The target was a PID domain-containing protein from Culicidae.

Target sequence: MALRLRKDVQKASYYVWFLGAQEAKGLRGSRVLLPVIPRLIERSKEHEPLKVTLQISHKGLKIIQGSAKHFIPHGAITCSVQTEDIVACILLLYNPATKCPLHVHAYRCDSEATAQALHEQLQILINRAENQKRFAELETRACEPGQIKPRDEIC

Starting minibinder sequence: QEESVEELEERAERVFERFRELGISEEDIRFYYVLHYLKEGLSNPEFREVGAEAIDYLEDELEELEQ

Computed backbone of the complex, before any changes:
Amino acid sequence: MALRLRKDVQKASYYVWFLGAQEAKGLRGSRVLLPVIPRLIERSKEHEPLKVTLQISHKGLKIIQGSAKHFIPHGAITCSVQTEDIVACILLLYNPATKCPLHVHAYRCDSEATAQALHEQLQILINRAENQKRFAELETRACEPGQIKPRDEIC
Amino acid sequence: QEESVEELEERAERVFERFRELGISEEDIRFYYVLHYLKEGLSNPEFREVGAEAIDYLEDELEELEQ
């Protein structure tokens, strides 16, 4: 008999449109992500969105844009949501100009089915026990770095 | 299991050395977010673990390149 211990992501490539990035106002929660999506859609109408390839593996998310390659470790993807053919996620990704450690990325897929598949793979990474534990620890410390004193002090 | 900043720094130095043996400079390794996670992981405890994960990724890339 074979032992199946854990579900993990299946390596897959997703050909999508990058709608843009914006600073996130919190580590997790659909309330952080959902308001940002309409803003990124509107901004994407000002110029042609970039075509990118997303590759998800057990190590994280690779983003390929022409010859440029970006890698986001699995523990840096804190949240994802799907709305129609769009997937958005929160990344632990520091911008030294703003000193904000969190950003939203949004991607338009070629279909709702593709968006669902991408979102489900991201959810596997996000829901890993070690990641959930670390995200909870980071929320306990959220009043110190980048988003100091969340609700009582505006960033 | 927590990796110390000194252990992470040592791993990072070895990774850059291995890239140099292949003729790949730090400028070429500047895969944008990967280098960011390394630098933040060395200086910011909140990024220590994701910095280590970025180094894990680079080590895997090196193994493929070194074959």

All structures and mutational effects described here were computed predictions, not measurements.

## Candidate 1

With p.His36Ala + p.Tyr37Met in the binder, predicted binding worsened sharply. In the starting design, these helix 2 residues had hydrogen-bonded to the target backbone, His36 at Tyr94 and Tyr37 at Leu92. His36 had also rested against target Tyr94, and Tyr37 against Ile72, Pro73, Ala76, Leu92 and Leu93. Neither replacement offered a ring or an equivalent hydrogen-bond donor, which may explain the loss, although the variant could not be placed reliably.

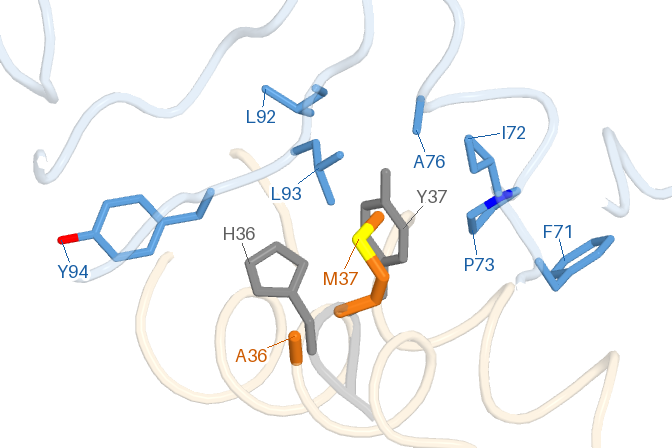
The p.His36Ala + p.Tyr37Met variant laid onto the earlier pose near target Leu92 and Tyr94, with old side chains gray, new ones orange and target residues blue. Dashes in these pictures mark polar contacts in a single prediction; only those that persist from model to model count as bonds in the text.

## Candidate 2

After p.Phe31Gln + p.Tyr37Phe, the binder was predicted to lose affinity relative to the starting design. Binder loop residue Phe31 had only grazed target Lys69, His70 and Phe71. Phe37 retained a ring but lacked the hydroxyl for bonding to the target Leu92 backbone. That was a plausible cause, but the pose was uncertain and the mutations were not separated.

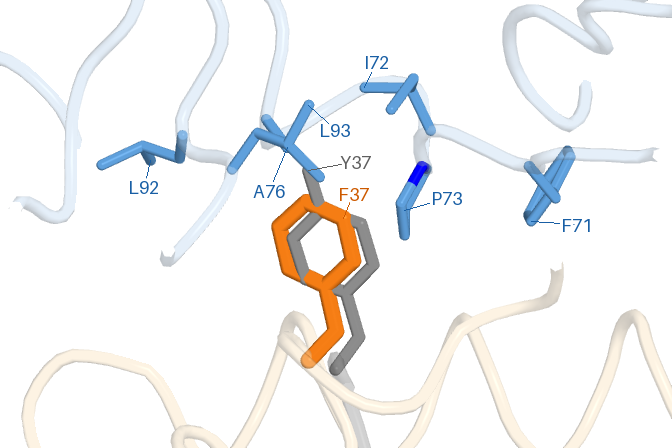
The p.Tyr37Phe site with target Ile72, Pro73, Leu92 and Leu93.

## Candidate 3

Taking on p.Glu40Lys was expected to impair the binder's engagement with the target. Glu40, in helix 2, had lain against target Tyr94. Charge reversal may have been unfavorable there, but no salt bridge had been present, and no dependable pose emerged to clarify the result.

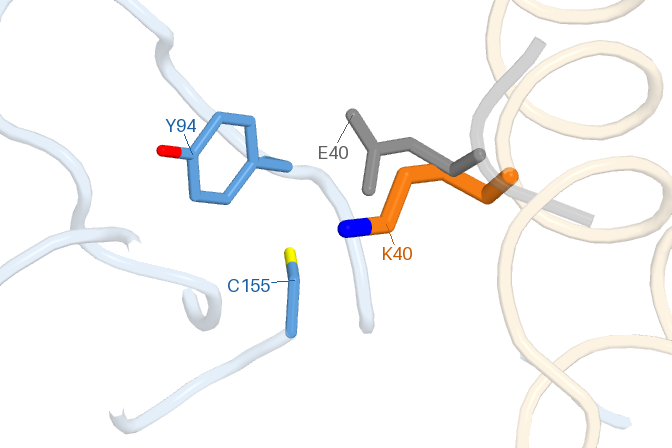
The p.Glu40Lys site with target Tyr94 and Cys155.

## Candidate 4

According to the prediction, the p.Glu53Pro variant bound worse than the starting design. Binder Glu53, in helix 3, had contacted target Pro73 and His74 and hydrogen-bonded to His74 and the Gly75 backbone. The variant's placement was unresolved, but proline could not supply those bonds and may have distorted the helix.

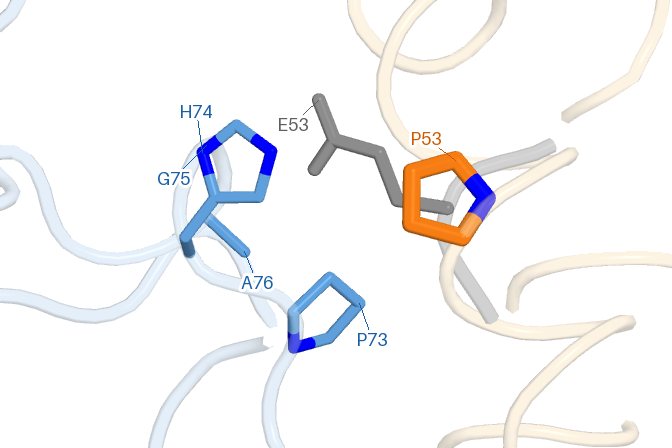
The p.Glu53Pro site with target Pro73, His74 and Gly75.

## Candidate 5

Incorporating p.Tyr57Val reduced predicted affinity. Binder Tyr57, in helix 3, had lain against target Lys62 and Phe71 and hydrogen-bonded to Lys62. Valine was probably too short to cover these strand residues, although no trustworthy pose was obtained.

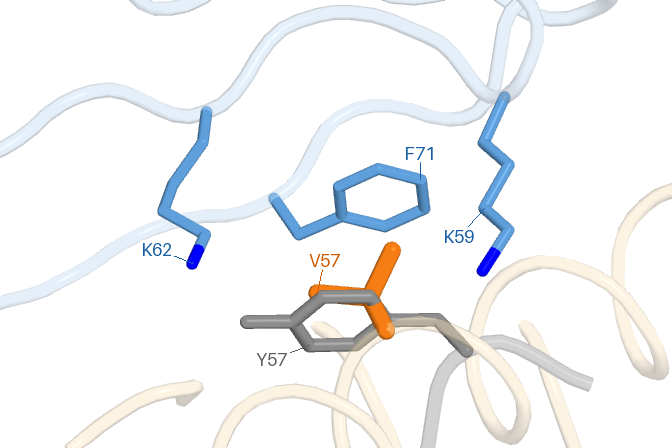
The p.Tyr57Val site with target Lys62 and Phe71.

## Candidate 6

With p.Glu53His in the binder, modelled binding worsened, and the pose was again uncertain. Histidine could form hydrogen bonds, but its rigid ring may not have reached the target Gly75 backbone as the flexible glutamate had.

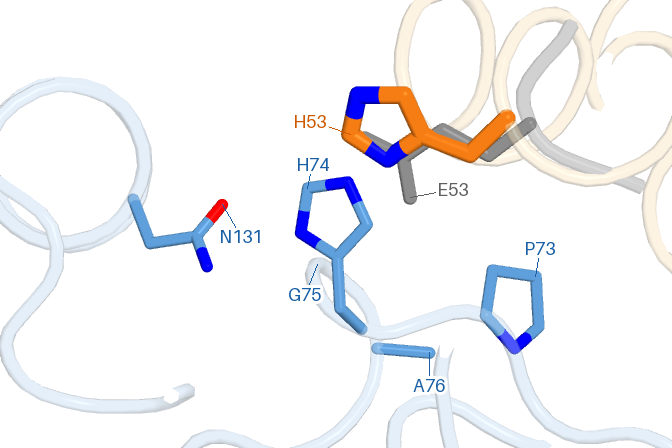
The p.Glu53His site with target Pro73, His74 and Gly75.

## Candidate 7

After p.Glu40Asp + p.Val50Ser, the binder showed a predicted loss in affinity. Val50, in helix 3, had covered target Pro73, Gly75, Ala76 and Leu92, a nonpolar patch likely ill suited to serine. The shorter Asp40 may also have reached target Tyr94 less well. Without a reliable pose or the single mutants, the loss could not be apportioned.

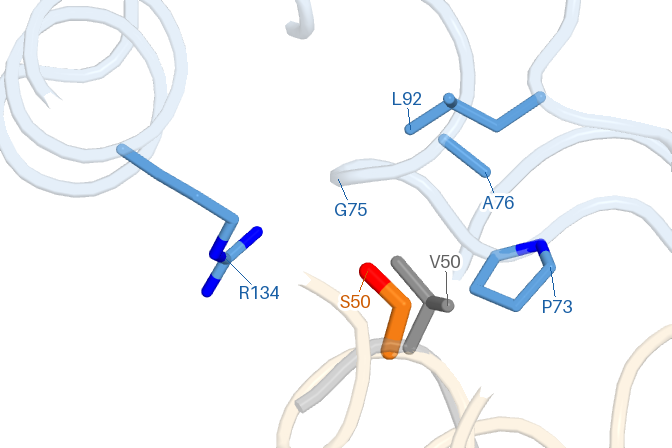
The p.Val50Ser site with target Pro73, Gly75, Ala76 and Leu92.

## Candidate 8

Taking on p.Gln1Ser + p.Glu53Gln was expected to enhance engagement, and this variant became the current lead. Binder position 1 had no stable target contact in either form. Gln53 kept the contacts with target Pro73 and His74 and the bond to the Gly75 backbone, but lost the bond to His74. Binder Pro45 gained a backbone hydrogen bond to target Arg134, while binder Glu49 stopped packing against that arginine. Glutamate's length and polarity thus seemed more useful than its charge, although neither mutation was tested alone.

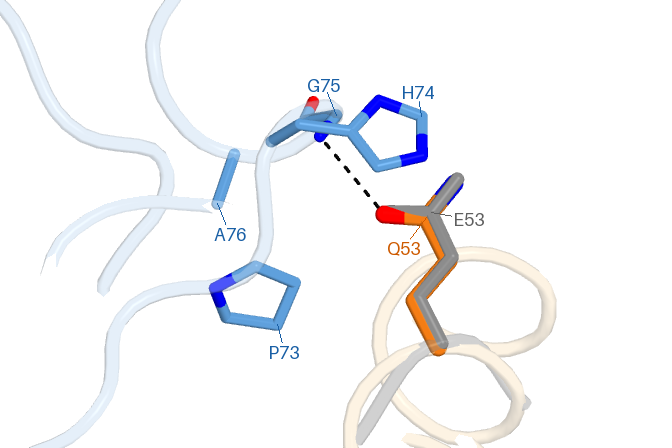
The p.Glu53Gln site with target Pro73, His74 and Gly75.

## Candidate 9

The p.Val34Ala variant was predicted to bind better than the current lead and replaced it. Ala34, in helix 2, still contacted target Phe71, while binder Tyr57 lost its hydrogen bond to target Lys62. No new contact accounted for the gain, though a smaller side chain may have let the helix settle more easily against the ring.

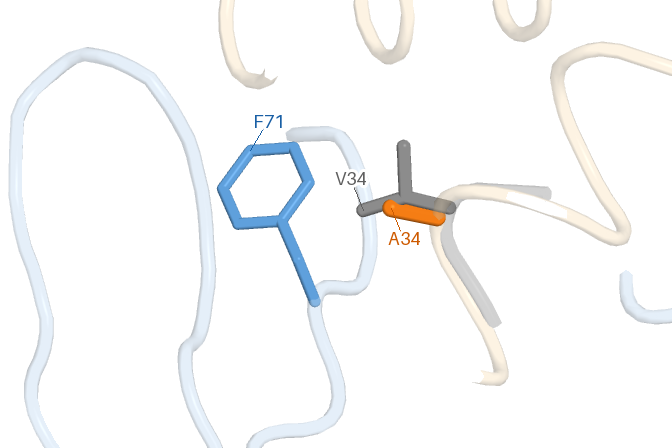
The p.Val34Ala site with target Phe71.

## Candidate 10

Incorporating p.Ile29Ser boosted predicted affinity, and the mutation was carried forward. Binder loop residue Ile29 had made no persistent target contact. Ser29 hydrogen-bonded to the target Ser67 backbone, rested against Ala68 and formed a backbone-to-backbone bond with Lys69. Binder Tyr32 meanwhile gave up its own backbone bond to Lys69 and its contact with target His70. A small polar residue apparently let the loop meet this strand more favorably.

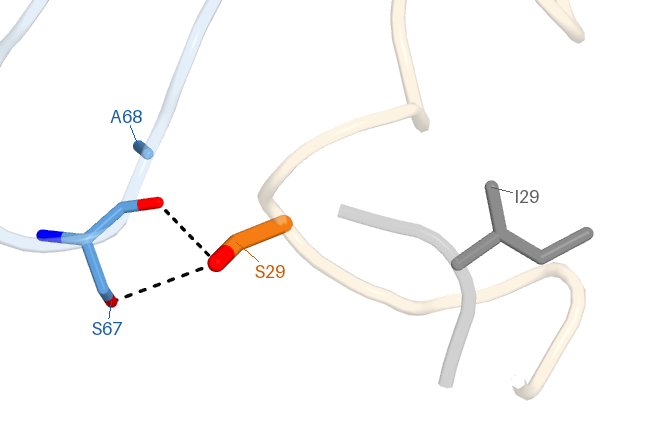
The p.Ile29Ser site with target Ser67 and Ala68, with the old binder laid onto the new pose.

## Candidate 11

With p.Phe47Glu in the binder, predicted binding worsened. Phe47, in helix 3, had nestled against target Leu92, Leu93, Tyr94 and Pro101. Glu47 made no lasting contact, and binder Val50 lost touch with Leu92. This hydrophobic surface probably disfavored a carboxylate.

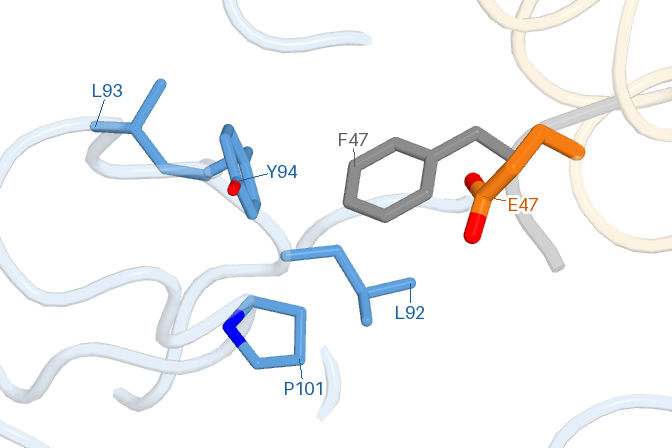
The p.Phe47Glu site with target Leu92, Leu93, Tyr94 and Pro101.

## Candidate 12

After p.Phe47Met, predicted affinity was roughly level with that of the current lead, which was retained. Met47 contacted only target Leu92, and binder Val50 again lost that residue. An aromatic ring therefore seemed dispensable, provided a nonpolar side chain still reached Leu92.

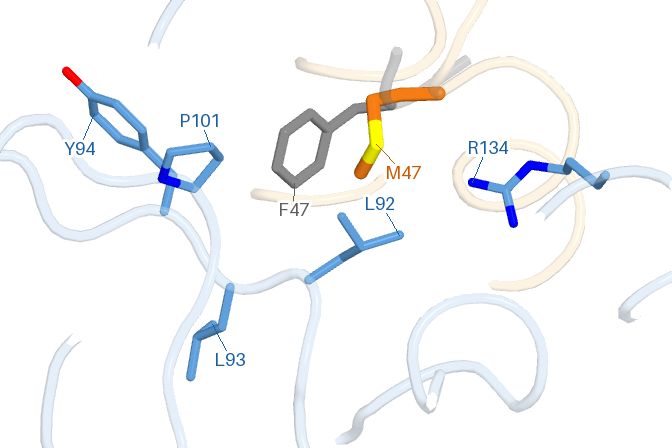
The p.Phe47Met site with target Leu92, Tyr94 and Pro101.

## Candidate 13

Taking on p.Glu46Thr + p.Phe47Leu was expected to impair engagement. Binder Glu46, in helix 3, had contacted target Leu138 and bonded through its backbone to Arg134. Thr46 kept Leu138 and instead contacted and hydrogen-bonded to Arg141, but Leu47 only brushed target Leu92 and Leu138. Binder Ser29 also lost its bond to target Lys69, and binder Ala34 and Tyr37 lost target Phe71 and Leu93, respectively. Leucine may have lacked the reach of methionine or phenylalanine, though its effect was not isolated.

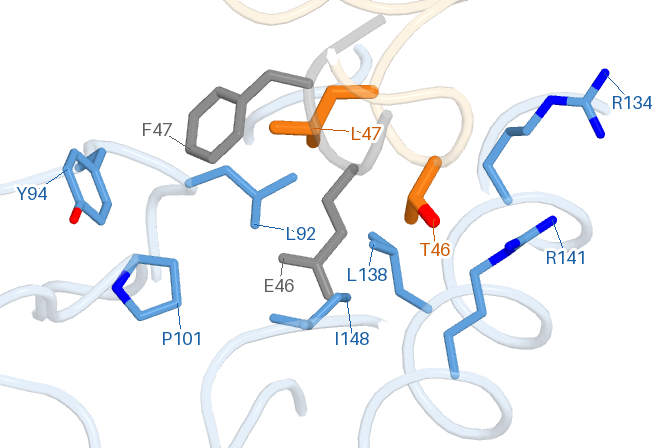
The p.Glu46Thr + p.Phe47Leu sites with target Leu92, Leu138 and Arg141.

## Candidate 14

According to the prediction, the p.Val50Ile variant bound worse than the current lead. Ile50 retained target Pro73, Gly75 and Ala76 but not Leu92. Binder Ser29 lost its bond to target Lys69, and binder Ala34 its contact with target Phe71. These distant losses suggested that the added bulk had shifted the binder.

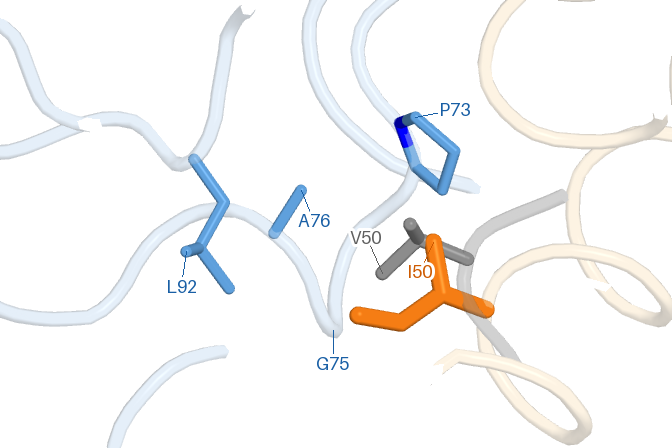
The p.Val50Ile site with target Pro73, Gly75, Ala76 and Leu92.

## Candidate 15

Incorporating p.Arg30Asp + p.Tyr33Lys reduced predicted affinity. Binder loop residue Arg30 had skimmed target Ser67 and Lys69, whereas Asp30 packed against Lys69 without a salt bridge. In helix 2, Lys33 kept the contacts of Tyr33 with target His70 and Leu93 but lost Ile72. Binder Ser29 also lost target Ala68 and its bond to Lys69. Poorer hydrophobic coverage, a displaced loop or both may have been responsible.

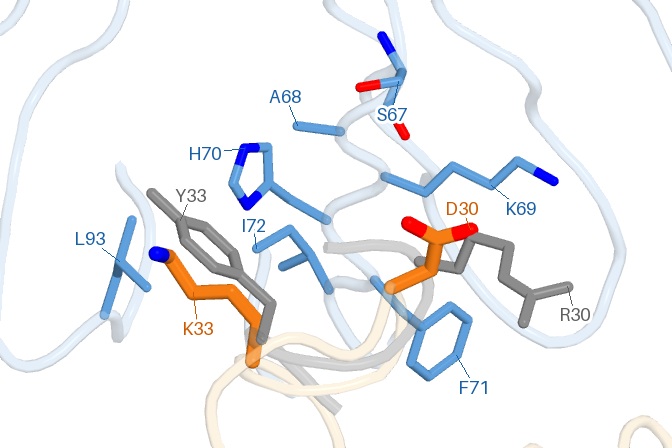
The p.Arg30Asp + p.Tyr33Lys sites with target Lys69, His70, Ile72 and Leu93.

## Candidate 16

With p.Ala34Val + p.Tyr57Glu in the binder, predicted binding worsened greatly. Val34 made only marginal contact with target Phe71, while Glu57 still touched it and formed a salt bridge with target Lys62. Binder Tyr32 gained contact with target Cys155, and binder Tyr33 bonded to the target Ile154 backbone. However, binder Arg30 approached the like-charged target Lys69, binder Ser29 lost its bond to that lysine, and binder Val50 lost target Ala76 and Leu92. Undoing the favorable alanine mutation and removing the tyrosine ring probably both contributed, outweighing the salt bridge.

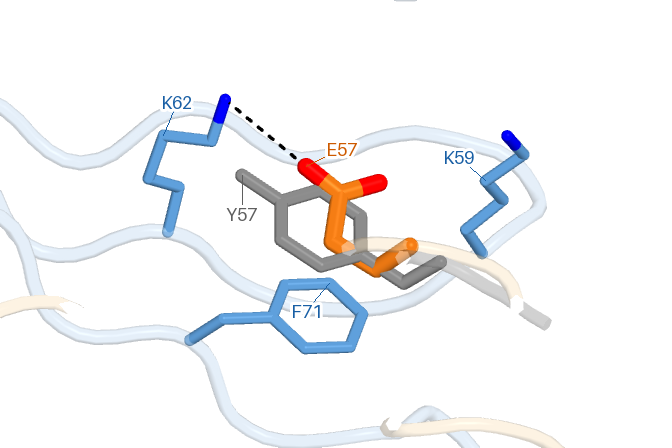
The p.Tyr57Glu site with target Lys62 and Phe71.

## Candidate 17

After p.Val5Ala + p.Glu46Asp, the binder showed a predicted gain in affinity over the current lead, and both mutations were kept. Position 5, in helix 1, had no steady target contact before or after. Asp46 stayed against target Leu138 and exchanged the backbone bond to Arg134 for a salt bridge with Arg141. The shorter acid may have been better placed for that arginine, although a contribution from Ala5 was not excluded.

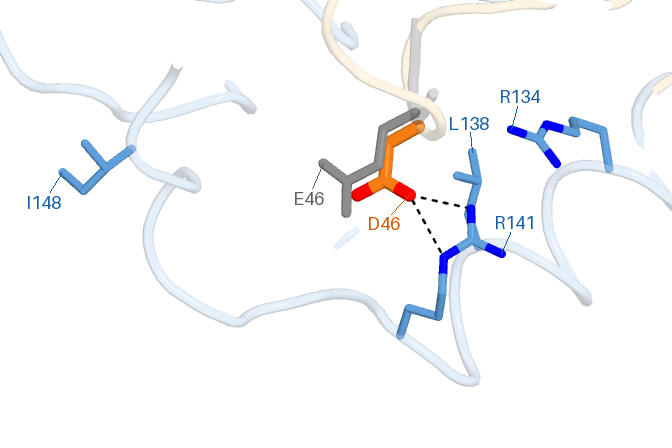
The p.Glu46Asp site with target Arg134, Leu138 and Arg141.

## Final design and target preferences

Candidate 17 was the best design overall, carrying p.Gln1Ser + p.Val5Ala + p.Ile29Ser + p.Val34Ala + p.Glu46Asp + p.Glu53Gln. It was predicted to bind far better than the starting design, with a confidently modelled interface.

Final sequence: SEESAEELEERAERVFERFRELGISEEDSRFYYALHYLKEGLSNPDFREVGAQAIDYLEDELEELEQ

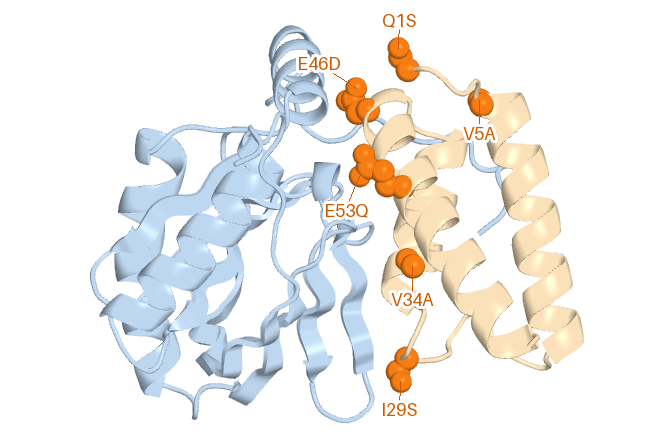
The final complex, with the target pale blue, the binder pale orange and side chains differing from the start as orange spheres.

The predictions favored a largely hydrophobic core supplied by binder helices 2 and 3. Binder Tyr33 and Tyr37 covered target Ile72 and Leu93, while binder Tyr37 and His36 bonded to the target backbone at Leu92 and Tyr94, with Glu40 alongside. These residues seemed best retained, although only Glu40 was mutated alone. Binder position 47 suited phenylalanine or methionine against target Leu92, and position 50 suited valine against Pro73, Gly75 and Ala76. Around target Phe71, alanine was favored at binder position 34 and tyrosine at 57.

At the rim, the predictions favored serine at binder position 29 beside target Ala68 and Lys69. Less certainly, they favored glutamine at 53 for the target Gly75 backbone and aspartate at 46 for target Arg141. Binder Asp60, never varied, paired with target Lys59.

The predictions argued against glutamate at binder position 47, extra bulk at 34 or 50, proline or histidine at 53, lysine at 40 and valine at 57. They also cautioned against gaining a polar contact at the rim at the expense of the core packing.